# Reshaping a minibinder against sperm flagellar protein 1

The target is sperm flagellar protein 1 isoform X2, from the elegans subgroup.

Target sequence: MHTVSGKNLSIEEVEDVQKWLLQNSISTHRLRREFSDVLPLAEVLKRDYPRLIDLHNYPKKSSVQLKLANWETFNFKVLSKFNMTLSRDFMDQLANGVNGAAEVLLHEVIRLEKRQRVAEERNASLRQEQAWEENDEVKTVVVNKQPGQGHYY

Starting binder: SSSSESEESEEEIILILIFLLQYARNFKEDGDSDQYRRAYRLIRSRLRKLAKNGGDEAVAEILSQL

Co-folded model of the target and the binder:
């Protein structure tokens, strides 16, 4: 479980966040106010994970307490599926529009998206390799396939 | 910073520079002189790229005064 509790970003990491915002057509004007609510992030992630994200859970709110409740719901229902969690203190920083918190969050989302892309590429390569080996002979595979799968000693 | 795309348009470079300038101002206000100096170098690097590609000289002139 990767816990996000905040950090100081380097300027290079900030540049990466800005490029990500441009790619997603998200305005940088009042970034900390916009990302005090879950909804802008949920809308972006909905594109790739439509069954995981229900936007009706995350309407914009007028109070910090209601925004924090939405962050807690999103943290539990969505981010936990990526082995990621926001600390309560960090969610409170987001909901209060604390300077820099939005950028830290988005940096972690960028890292998450990169990990997902690498895993997909590795799995695609493994499926192609397994298809090739299936023509010759099946080899014993690792435990992570499931207990009780056939293997030879 | 190298992007896997490295094909940002002049307009995109300008928008990135505006954002970097805002964040550099935050480092200056917070007294983080190391990050401010790194931001200055990165911004100048992007300005040189913009100038070589015929970018906005007015933006480059403003940034050089950091």
């Amino acid at each position: 479980m990767h816990t996000v509790s905040g950090k100081n970003l380097s300027i290079e990491e900030v540049e990466d966040v800005q490029k990500w915002l441009l790619q997603n057509s998200i305005s940088t004007h009042r970034l900390r106010r916009e990302f005090s609510d879950v909804l802008p992030l949920a809308e972006v992630l909905k594109r790739d994970y439509p069954r995981l994200i229900d936007l009706h859970n995350y309407p914009k709110k007028s109070s910090v307490q209601l925004k924090l409740a939405n962050w807690e719901t999103f943290n539990f229902k969505v981010l936990s599926k990526f082995n990621m969690t926001l600390s309560r203190d960090f969610m409170d920083q987001l909901a209060n529009g604390v300077n820099g918190a939005a950028e830290v969050l988005l940096h972690e989302v960028i890292r998450l998206e990169k990990r997902q892309r690498v895993a997909e590429e590795r799995n695609a390569s493994l499926r192609q390799e397994q298809a090739w080996e299936e023509n010759d002979e099946v080899k014993t595979v690792v435990v992570n396939k499931q207990p009780g799968q056939g293997h030879y000693y | 910073s190298s992007s896997s795309e490295s094909e940002e348009s002049e307009e995109e470079i300008i928008l990135i520079l505006i954002f970097l300038l805002q964040y550099a101002r935050n480092f200056k206000e917070d007294g983080d002189s190391d990050q401010y100096r790194r931001a200055y170098r990165l911004i100048r690097s992007r300005l040189r790229k913009l100038a070589k590609n015929g970018g906005d000289e007015a933006v480059a002139e403003i940034l050089s005064q950091l």

Structures and outcomes alike are computational: a prediction, not an assay, decides each verdict.

## 1. E8F

Once E8F is made, the predicted interaction with the target is strengthened. Binder Glu8, in the loop before helix 1, forms a salt bridge with target Lys19. Phenylalanine gives that up and lies against Lys19, Leu22 and Gln23, while binder Leu20 gains target Val14 and binder Ile16 loses target Glu15. A ring covering leucine and the aliphatic stems of its neighbours is probably worth more than an exposed ion pair. This candidate becomes the running best.

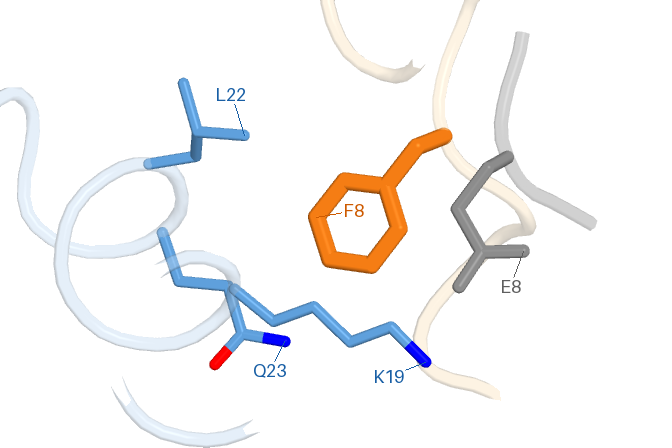
E8F beside target Lys19, Leu22 and Gln23, with the old side chain gray, the new one orange and the target's residues blue. The close-ups each come from a single predicted structure, whose polar contacts are dashed; the text counts only contacts that most of the models share.

## 2. Q35I

With Q35I installed, the design is expected to be a far inferior binder. Binder Gln35, on helix 2, rests on target Ser10 and hydrogen bonds to the backbone of Ile11. Isoleucine's side chain cannot make that bond, and the model finds no reliable placement for the binder. I infer that the amide helps anchor the complex, and Gln35 stays.

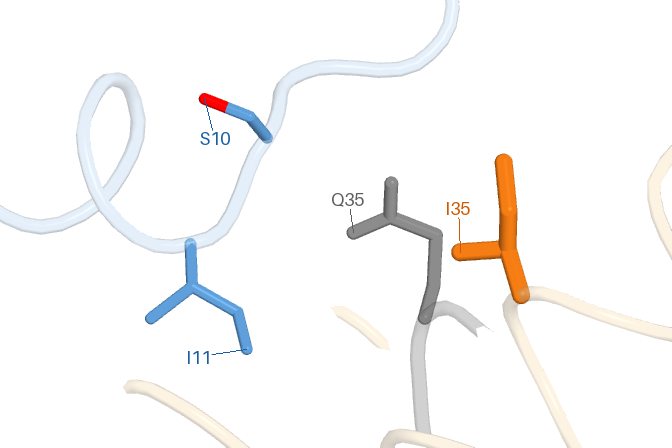
Q35I next to target Ser10 and Ile11.

## 3. F8D + Q35L

Modelled engagement of the target by the F8D + Q35L variant wanes sharply. Aspartate removes the binder's ring from target Lys19, Leu22 and Gln23, and leucine removes the amide that meets the Ile11 backbone. No convincing complex emerges. Either loss could be responsible, and neither swap is kept.

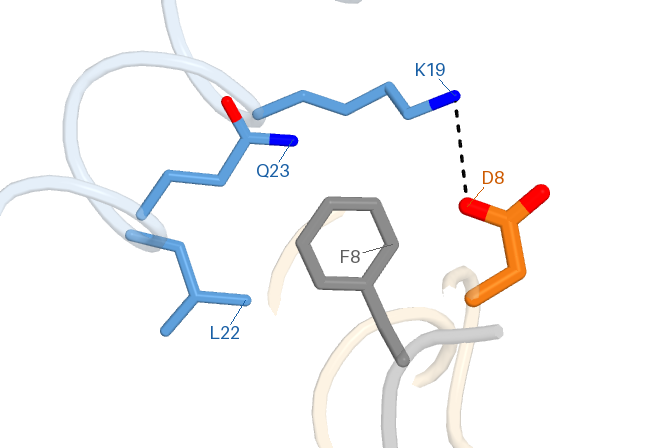
F8D with target Lys19, Leu22 and Gln23.

## 4. F8W + I16V

When it comes to F8W + I16V, predicted binding gets much worse. Binder Phe8 and Ile16, the latter on helix 1, both touch target Leu22. Tryptophan may be too bulky there, or valine too short, but the variant's placement is too uncertain to tell. Both swaps are dropped.

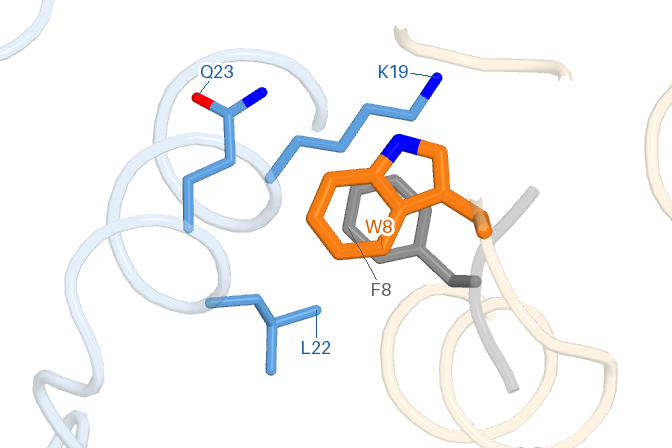
F8W near target Lys19, Leu22 and Gln23.

## 5. F27I + L42I

The short version for F27I + L42I: much weaker binding is predicted. Binder Phe27 on helix 1 and Leu42 on helix 2 both press against target Ile11, and with the swaps the binder no longer docks convincingly. Isoleucine is still hydrophobic, but it branches close to the backbone, so shape probably matters around Ile11. The running best stands.

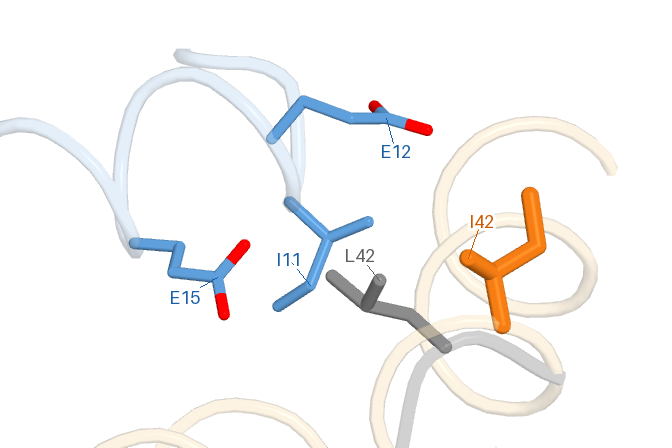
L42I by target Ile11, Glu12 and Glu15, with the variant overlaid on the earlier design's pose.

## 6. F8L + Q35D

Computed binding by the F8L + Q35D variant trails far behind that of the running best, and no dependable arrangement is found. Leucine offers target Lys19, Leu22 and Gln23 less surface than the binder's Phe8. Aspartate is shorter than Gln35 and lacks its hydrogen bond donor. Since losing Gln35 alone is damaging in candidate 2, we learn little about Leu8. Neither swap goes forward.

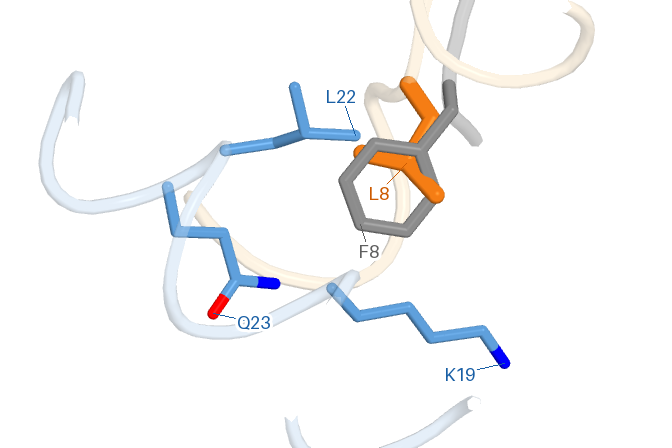
F8L alongside target Lys19, Leu22 and Gln23.

## 7. L15D + Y23F

Once L15D + Y23F is made, the modelled interaction is undermined. On binder helix 1, Leu15 only grazes target Leu22, and the aspartate grazes Gln18 instead. Phe23 keeps the tyrosine's contact with target Val14 and adds Glu103. The contacts don't explain the decline; aspartate's poor helix propensity or the missing hydroxyl might. The pair is set aside.

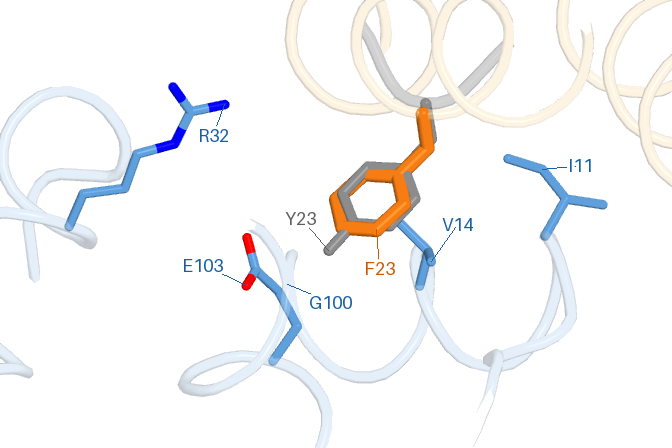
Y23F among target Ile11, Val14, Arg32, Gly100 and Glu103.

## 8. E11D + E12Q

With E11D + E12Q installed, the design is predicted to be a superior binder. Both swaps are early in binder helix 1. Position 11 has no lasting target contact either way, and position 12 leans on target Leu22 before and after. A neutral amide may suit that leucine better than a carboxylate, though the contacts cannot show this or separate the swaps. Both enter the running best.

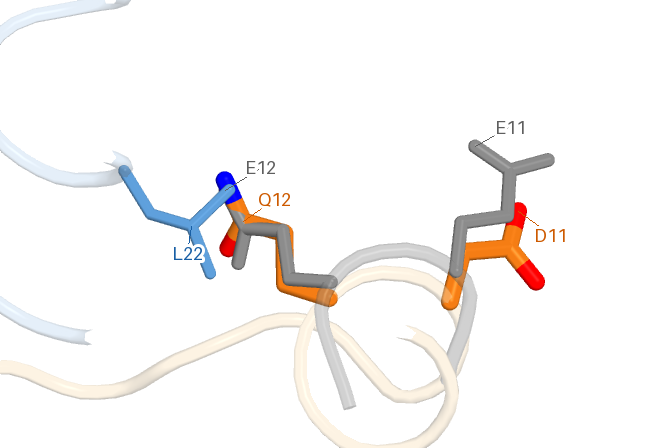
E12Q and E11D, with target Leu22.

## 9. I16L + F19Q

Predicted engagement of the target by the I16L + F19Q variant intensifies. On helix 1, binder position 16 trades target Leu22 for Gln18 and Lys19. Position 19 keeps target Gln18 and exchanges Val14 for Thr28, polar company that plausibly suits glutamine.

Elsewhere, binder Gln35 shows its hydrogen bond to the target's Ile11 backbone again, and Leu42 picks up target Glu15. Binder Leu20 loses target Val14, and Tyr23 loses target Ile11. The interface seems to resettle as a whole, so the credit goes to the pair, which joins the running best.

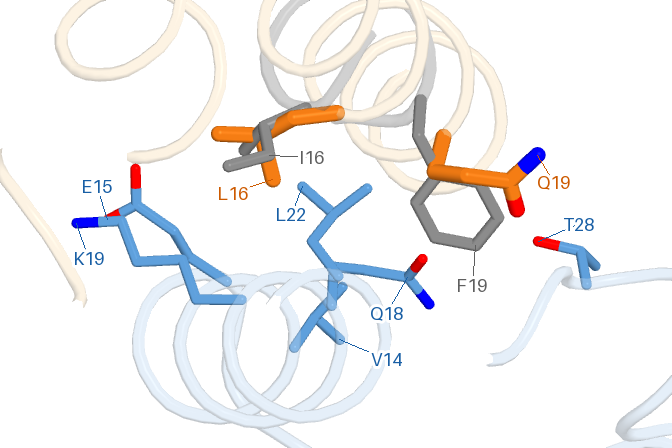
I16L and F19Q facing target Val14, Glu15, Gln18, Lys19, Leu22 and Thr28.

## 10. L20F + R38Q

As for L20F + R38Q, computed binding gets far worse. Binder Leu20, on helix 1, fits against target Ile11 and Glu15, where a ring could be crowded. Binder Arg38, on helix 2, has a salt bridge to target Glu12 that neutral glutamine cannot keep. The variant has no trustworthy docking, so both explanations stay open, and both swaps are discarded.

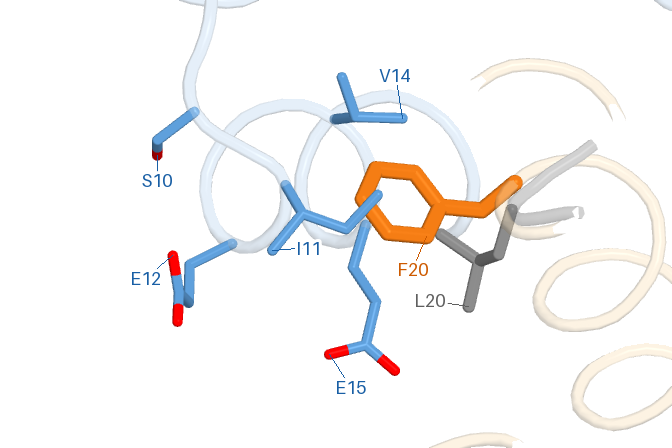
L20F near target Ser10, Ile11, Glu12, Val14 and Glu15, with the variant superposed on the earlier design's pose.

## 11. A24M + E29R

The short version for A24M + E29R: better binding is expected. Neither of these helix 1 positions touches the target consistently, before or after, so contacts offer no explanation. Methionine might improve the binder's own packing, or arginine might make its charge more agreeable to the acidic target residues at this site. Both swaps are carried into the running best.

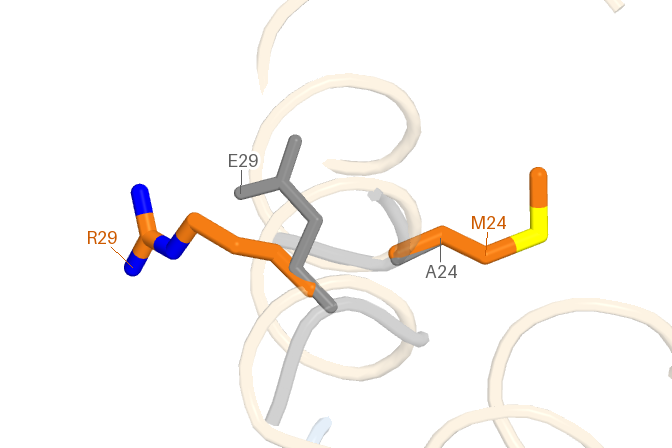
A24M and E29R, with no target residue close enough to draw.

## 12. S6A + L15I

Predicted binding by the S6A + L15I variant resembles that of the running best. Binder Ser6, in the opening loop, and Leu15 have no persistent target contacts at this stage. Ala6 now meets target Gln23, and Ile15 meets Leu22. These additions at the rim apparently contribute little, and they are not adopted.

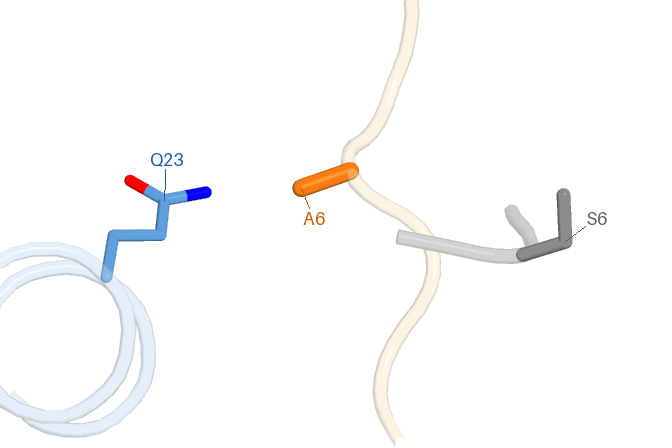
S6A beside target Gln23, with the old binder overlaid on the new pose.

## 13. E7K + R38E

Once E7K + R38E is made, the computed interaction is severely undermined, leaving no credible complex. Binder Glu7, in the loop, hydrogen bonds to target Gln23, and lysine reverses its charge. Glu38 would face target Glu12 with a like charge where arginine makes a salt bridge. Both candidates lacking Arg38 fare badly, which suggests that the bridge matters, although each carries a second swap. The running best is unchanged.

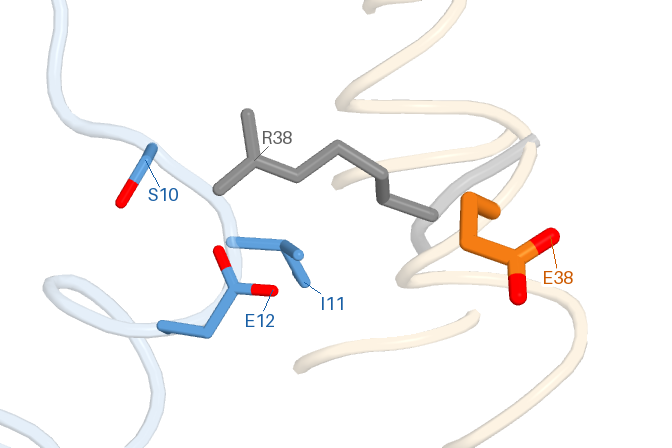
R38E near target Ser10, Ile11 and Glu12, with the variant placed on the earlier design's pose.

## 14. L15I + R48E

With L15I + R48E installed, the design is modelled as a roughly equivalent binder. Binder Ile15 again reaches target Leu22 with no evident benefit. Position 48, on helix 2, makes no regular target contact as arginine or glutamate, which may be why this charge reversal is tolerated. Neither swap is retained.

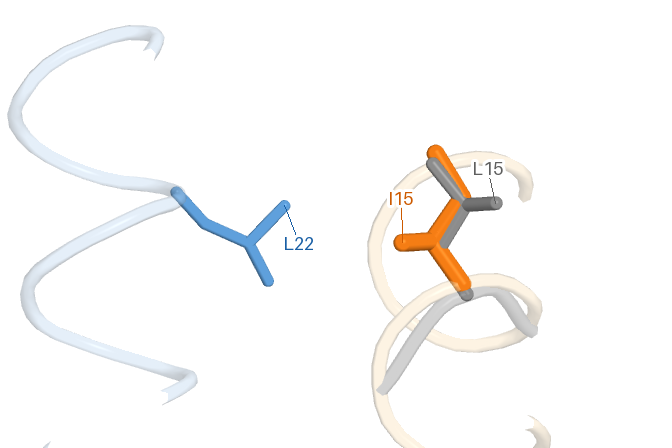
L15I next to target Leu22.

## 15. V59A

Expected engagement of the target by the V59A variant falls steeply. Binder position 59, on helix 3, has no stable target contact with either side chain, yet the binder shifts on the target. Its Gln19, Phe27 and Gln35 lose their packing against target Gln18, Ile11 and Ser10, respectively. In exchange, binder Leu20 reaches target Val14, Tyr23 reaches Glu103, and Tyr36 hydrogen bonds to the Leu9 backbone.

My reading is that valine supports the helical bundle, and trimming it disturbs how the binding helices are presented. Val59 stays.

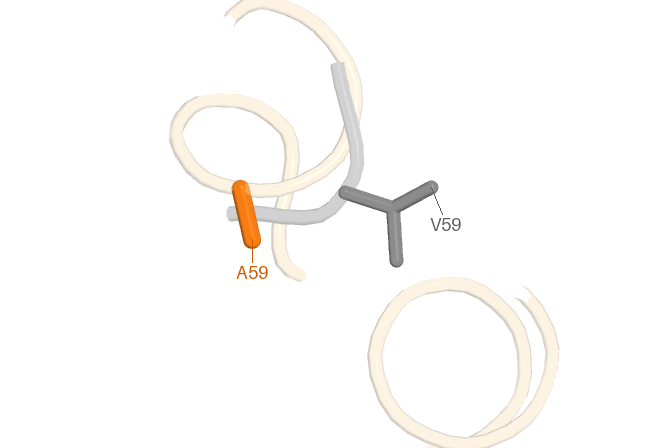
V59A, with the old binder overlaid on the new pose and no target residue near enough to draw.

## 16. E5V + Y36F

When it comes to E5V + Y36F, predicted binding gets much worse, and the binder's placement becomes unreliable. Neither binder Glu5 in the loop nor Tyr36 on helix 2 holds a consistent target contact, so the contacts leave this unexplained. Both swaps remove polar groups, which might affect the binder's own conformation. Neither is kept.

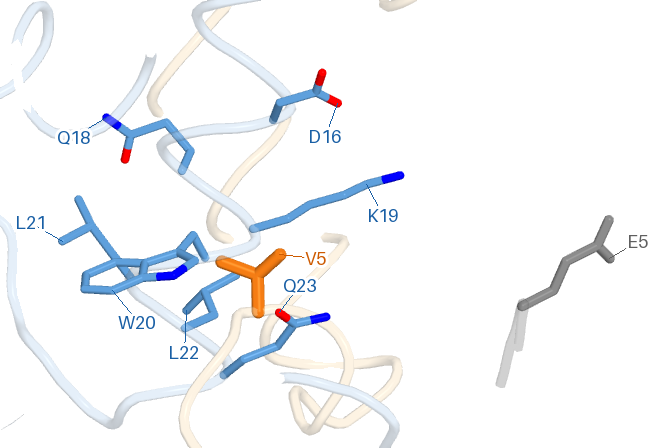
E5V with target Asp16, Gln18, Lys19, Trp20, Leu21, Leu22 and Gln23, the variant superposed on the earlier design's pose.

## What this target wants from a binder

The best design overall is candidate 11, carrying E8F + E11D + E12Q + I16L + F19Q + A24M + E29R. Its interface is confidently modelled, and its predicted binding is far better than that of the start.

Final binder: SSSSESEFSEDQIILLLIQLLQYMRNFKRDGDSDQYRRAYRLIRSRLRKLAKNGGDEAVAEILSQL

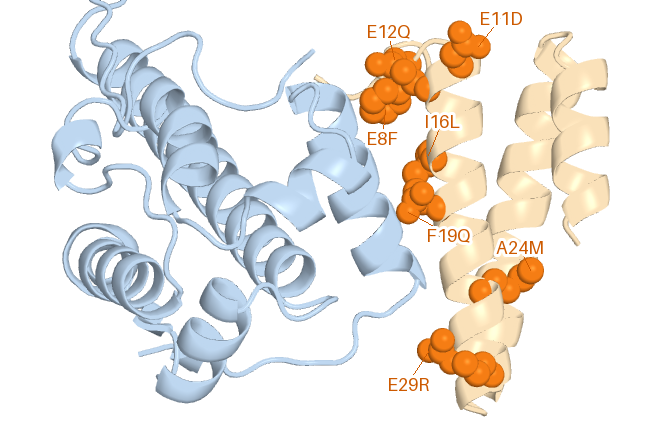
The whole final complex, with the target pale blue, the binder pale orange and the side chains that differ from the start as orange spheres.

The predictions favor a binder that covers the target's helix from Ile11 to Gln23. At one end, they favor phenylalanine at binder position 8 over target Lys19, Leu22 and Gln23, flanked by Glu7 bonding to Gln23 and Gln12 resting on Leu22. In the middle, they favor binder Leu16 together with polar Gln19 around target Gln18, while Leu20 and Tyr23 cover target Glu15 and Val14.

At the other end, the models favor enclosing target Ile11 with the binder's hydrophobic Phe27, Ala39 and Leu42, with the amide of Gln35 bonded to its backbone. Positive side chains face the target's acids: binder Arg38 pairs with Glu12, and Arg46 with Glu15, although the untested Arg46 also sits near the like charge of target Lys19.

The clearest things to avoid, each shown by a single swap, are replacing binder Gln35 with isoleucine and trimming Val59 to alanine. Paired swaps also argue against removing the charge of Arg38 or reshaping the side chains around target Ile11. Extra contacts at the rim bring no clear predicted gain, whereas residues away from the interface can move the prediction in either direction.